# Side-chain replacements in a minibinder against a ChrR-like cupin

The target is a ChrR-like cupin domain-containing protein from Pseudomonadota.

Target sequence: MNEMFKAADNAVALKMPLGESLMLKSREIPWQSSDAPGFWVKPLIEDDHQGIRTWLMKVDAGAFSDMHGHSEYEQIYVLEGAFYDQDHEYGPGDFIVRAPGALHTAGSKEGAVVLLFYSPAPTGD

Starting binder: SEEEERRRLTRMIEEGIDKLERMIAESRGLTPEERRENRDYLRFFRSVRRRLKRGGIRIFILEQNLEHLKRIIAKVRAQQ

All structures and effects on binding described here are computed estimates, untested by experiment.

## Helix 2 and the target loops at M67 and L103

Per the model, binding after F44H moves downward relative to the starting design. F44, on binder helix 2, nestles among target M67, Q86, L103, H104 and T105. Histidine keeps most of these neighbors but loses T105, and its smaller, more polar ring probably fills this partly greasy site less well. The start remains the running best.

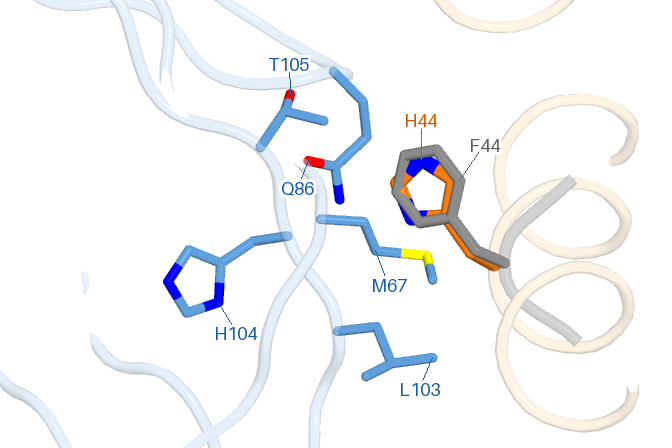
F44H, with the old side chain in gray, the new one in orange, and target M67, Q86, L103, H104 and T105 in blue. Here and below, any dashes link polar atoms that lie close in one sampled model; the text follows the consensus of the predictions, so the two can differ.

It would seem that D40E leaves predicted affinity about where it was. A helical turn before F44, the binder's aspartate rests against target M67 and L103, while the longer glutamate keeps the charge and meets only L103. The M67 contact appears dispensable at this position, and D40 stays.

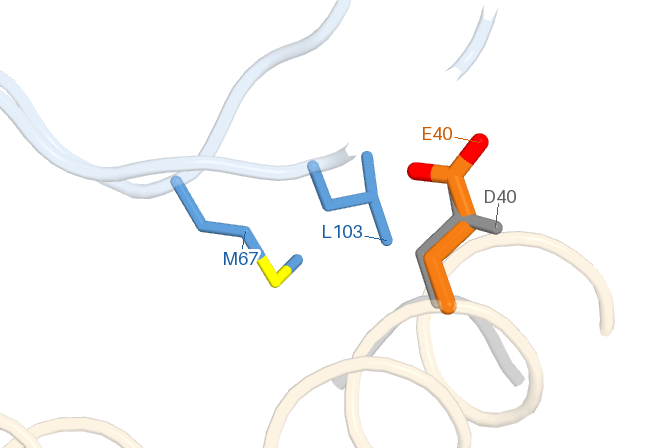
D40E beside target M67 and L103.

Let's talk about R43V. It is predicted to help binding. Both side chains lean on target L103 from helix 2, and a compact, nonpolar valine is a reasonable partner for leucine. The benefit could also be indirect, since binder Y41 gains a hydrogen bond to target D66 and binder F60 now reaches target E89. This mutant becomes the running best.

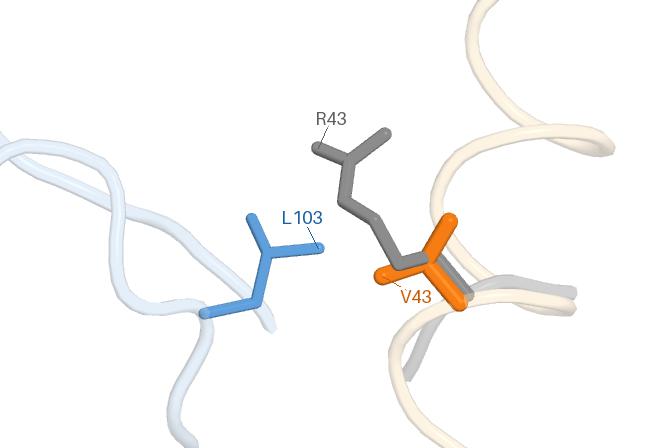
R43V next to target L103.

## The rim of helix 2, and helix 1

Once E37Q is introduced, the modeled interaction persists essentially unaltered. The glutamate on helix 2 only grazes target M67, and glutamine has no lasting contact with the target. Charge this far out seems to matter little, and the replacement is set aside.

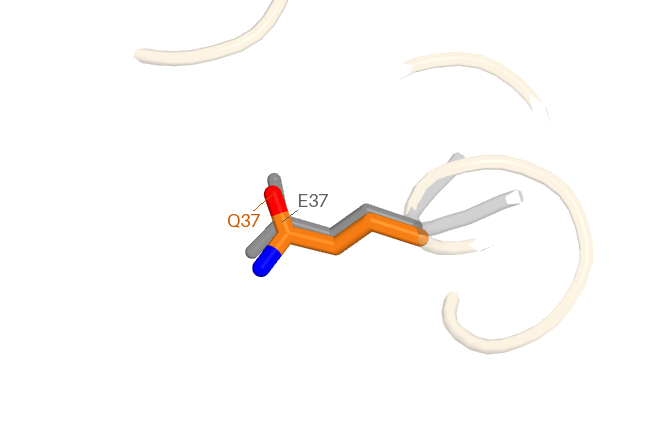
E37Q, with no target residue near enough to draw.

T10I: no appreciable change in predicted binding. Neither threonine nor isoleucine engages the target from this spot on helix 1, so the extra hydrophobicity presumably has no target surface to cover. The running best keeps T10.

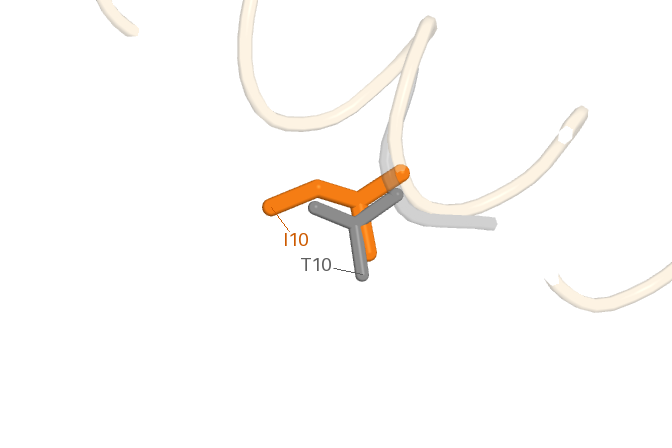
T10I, with no target residue within drawing range.

## The target's Y84–E89 loop and neighboring D66

The interaction between the target and the N65R mutant is predicted to suffer badly. N65, on binder helix 3, hydrogen-bonds to the backbone of target Q86. With arginine, the model finds no reliable placement for the binder, so there are no new contacts to read. A long, charged side chain probably cannot fit where a short amide meets the target's main chain. N65 stays.

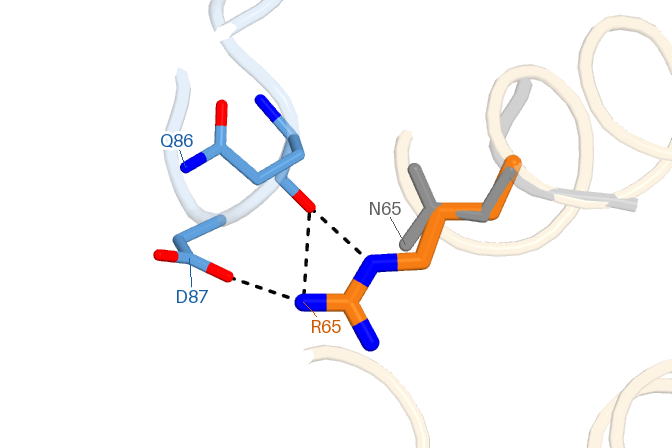
N65R with target Q86 and D87.

Per the model, binding after R58E moves neither up nor down to any real degree against the running best. R58, in the binder loop leading into helix 3, forms a salt bridge with target E89. Glutamate puts like charges together, and binder F60 loses its contact with E89 too. The contacts don't explain why this is tolerated, though solvent may screen the charges. R58 is retained.

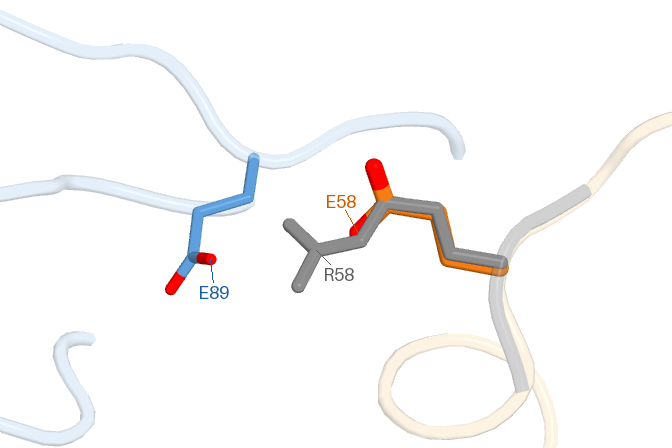
R58E near target E89.

It would seem that Y41H leaves computed affinity far lower. In the running best, this helix 2 tyrosine lies against target D66 and M67 and hydrogen-bonds to D66. Histidine keeps only M67, and binder H68 also loses its hydrogen bond to D66. Binder R71 gains a salt bridge to that aspartate, and binder I61 and N65 settle against target Q86, but these evidently fail to compensate. The larger ring may help seat this whole region, and Y41 stays.

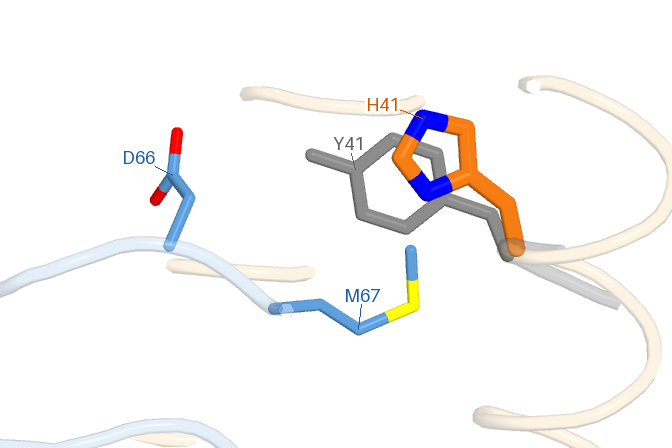
Y41H alongside target D66 and M67.

Let's talk about F60V. It hurts binding in the model. Near the start of helix 3, the binder's phenylalanine spans target Y84, E89 and K109. Valine loses Y84 and merely brushes the others, which suggests it is too short to cover this patch. The running best is unchanged.

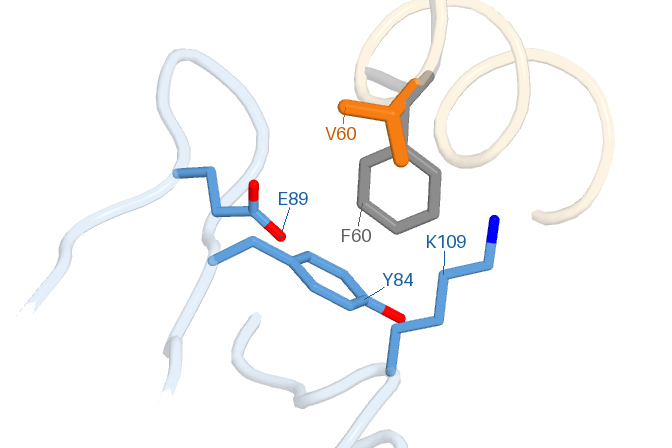
F60V with target Y84, E89 and K109.

Once I61E is introduced, the predicted interaction weakens sharply. I61, on binder helix 3, tucks against target Y84, D87, H88 and E89, whereas the glutamate mutant yields no trustworthy bound arrangement. Pressing a carboxylate against an already acidic loop would likely bring repulsion, along with the cost of stripping away its water. I61 stays.

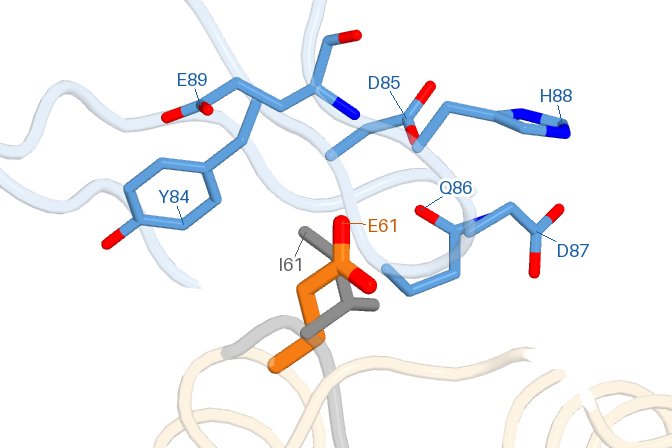
I61E against the target loop from Y84 through E89.

## Helix 3 and its neighbors, facing target F64, Y84 and Q86

H68Y: a better binder, by prediction. The histidine on helix 3 touches target F64 and hydrogen-bonds to target D66. Tyrosine spreads across target F64, D66, M67 and T105 and hydrogen-bonds to the M67 backbone, and that wider reach plausibly accounts for the gain. Binder N65 also closes up against target Q86. Binder Y41 gives up its hydrogen bond to D66, so that bond is apparently not essential. Y68 joins V43 in the running best.

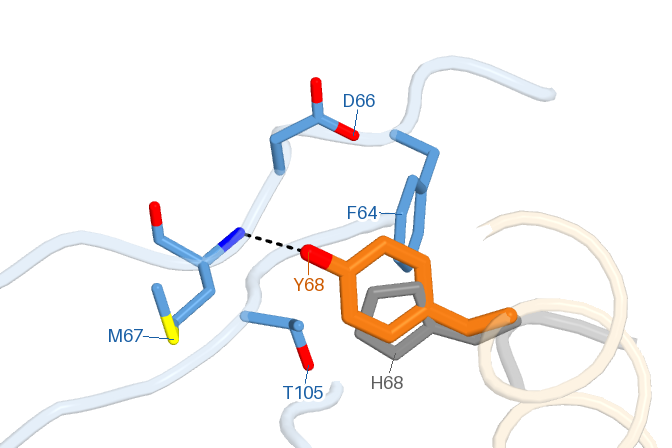
H68Y among target F64, D66, M67 and T105.

The interaction between the target and the Y41S/N65L mutant suffers heavily in the model. Serine hardly reaches target M67, where the tyrosine rested. Leucine still touches target Q86, but its side chain cannot hydrogen-bond to the backbone. Elsewhere, binder V48 parts from target Q86, binder I61 parts from target D87, and binder Q64 loses its hydrogen bond to target Y84. Either replacement, or both, could be responsible, and neither is kept.

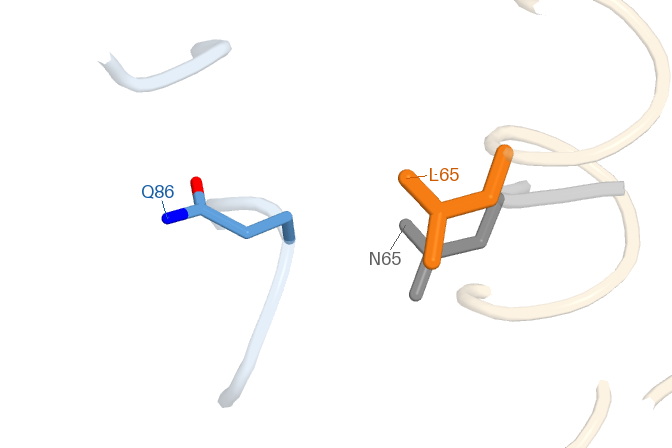
N65L beside target Q86.

Per the model, binding after F60E moves downward relative to the running best. The phenylalanine here covers target Y84 and K109, while glutamate holds on to nothing, despite the chance of pairing with that lysine. Taken with the valine result, this suggests that the position needs a broad nonpolar surface. F60 stays.

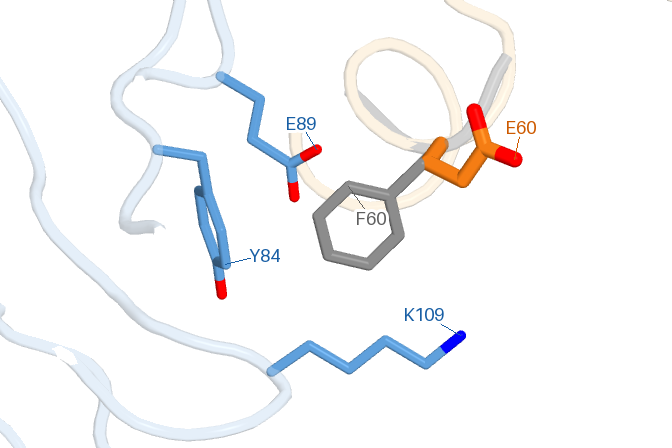
F60E near target Y84, E89 and K109.

It would seem that R58K/Q64K leaves predicted affinity higher. In the binder's loop, K58 preserves the salt bridge to target E89 and also lies against that residue. On helix 3, K64 stays against target Y84 but lacks glutamine's hydrogen bond to it. Binder I61 gains target E89 while losing target Y84 and D87. Added positive charge may suit this acidic loop, but the contact changes are mixed and neither lysine can be credited alone. Both enter the running best.

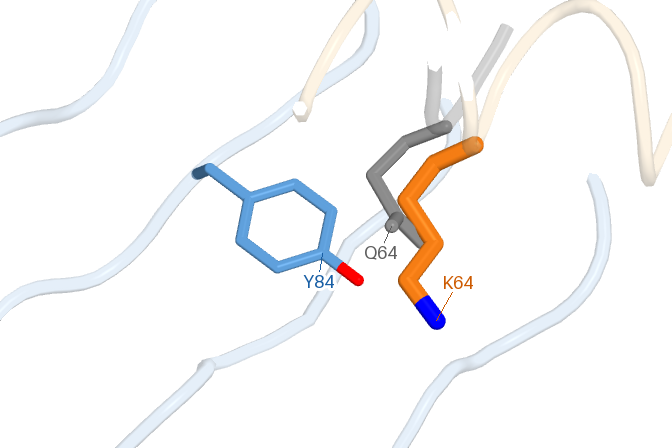
Q64K next to target Y84.

## Around target L103 and Q86

Let's talk about V43R. It makes little difference to computed binding. The restored arginine on helix 2 touches target L103, as valine does, and adds a hydrogen bond to the backbone of target G101. Valine's earlier advantage therefore seems to depend on the surrounding sequence, and the new bond may offset it here. The running best keeps V43.

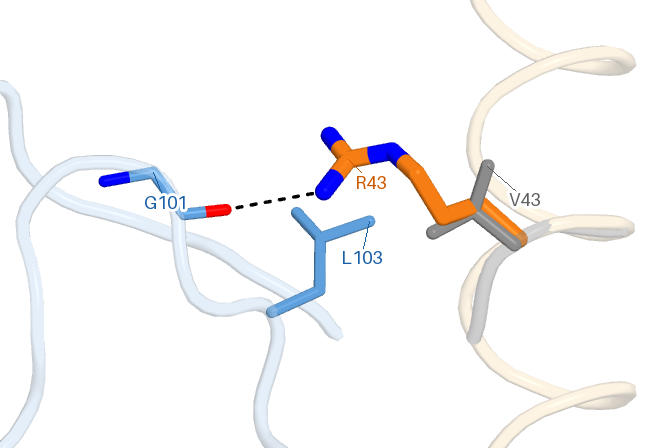
V43R with target G101 and L103.

Once N65M is introduced, the modeled interaction weakens. From helix 3, methionine touches target F64, Q86 and T105, and binder I61 regains target Y84, but the hydrogen bond to the Q86 backbone is gone. Extra packing appears to be a poor substitute for that bond, a reading consistent with the arginine and leucine mutants. N65 stays.

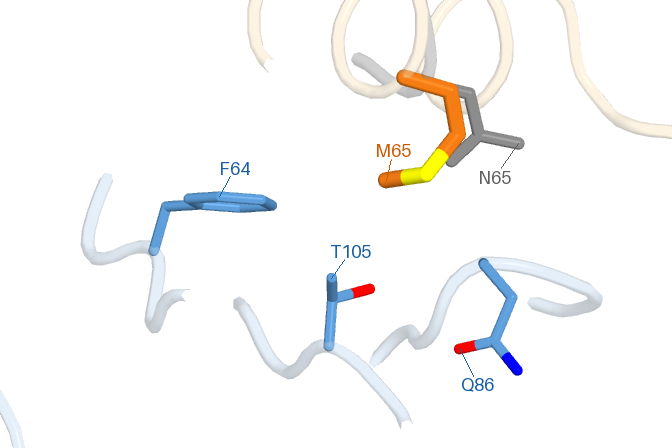
N65M among target F64, Q86 and T105.

## The whole interface

The best design overall carries R43V/R58K/Q64K/H68Y. It is predicted to bind far better than the start, and its interface is modeled with confidence.

Final binder: SEEEERRRLTRMIEEGIDKLERMIAESRGLTPEERRENRDYLVFFRSVRRRLKRGGIKIFILEKNLEYLKRIIAKVRAQQ

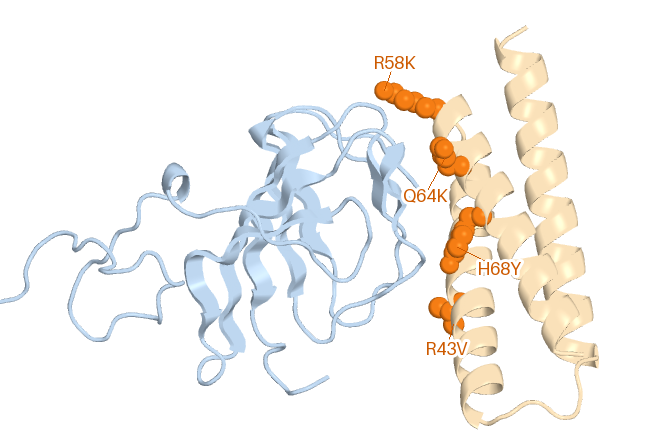
The final complex, with the target in pale blue, the binder in pale orange, and side chains that differ from the start as orange spheres.

The predictions favor large aromatic side chains at the heart of this interface: binder F44 between target M67, Q86 and L103–T105, binder Y41 on target M67, and binder F60 over target Y84 and K109. At binder position 68 they prefer tyrosine, which combines broad coverage with a hydrogen bond to the target's M67 backbone. They also favor nonpolar I61 against the target's acidic loop, and the short amide of N65 for bonding to the target's Q86 backbone.

Around these anchors there is more freedom. Lysines at binder positions 58 and 64 are favored as a pair, valine at 43 helps in one setting and roughly ties with arginine in another, and the replacements tried at 10, 37 and 40 matter little. The changes to avoid, by these predictions, are shrinking the binder's aromatic anchors, putting an acid at 60 or 61, and trading the hydrogen bond at 65 for bulk.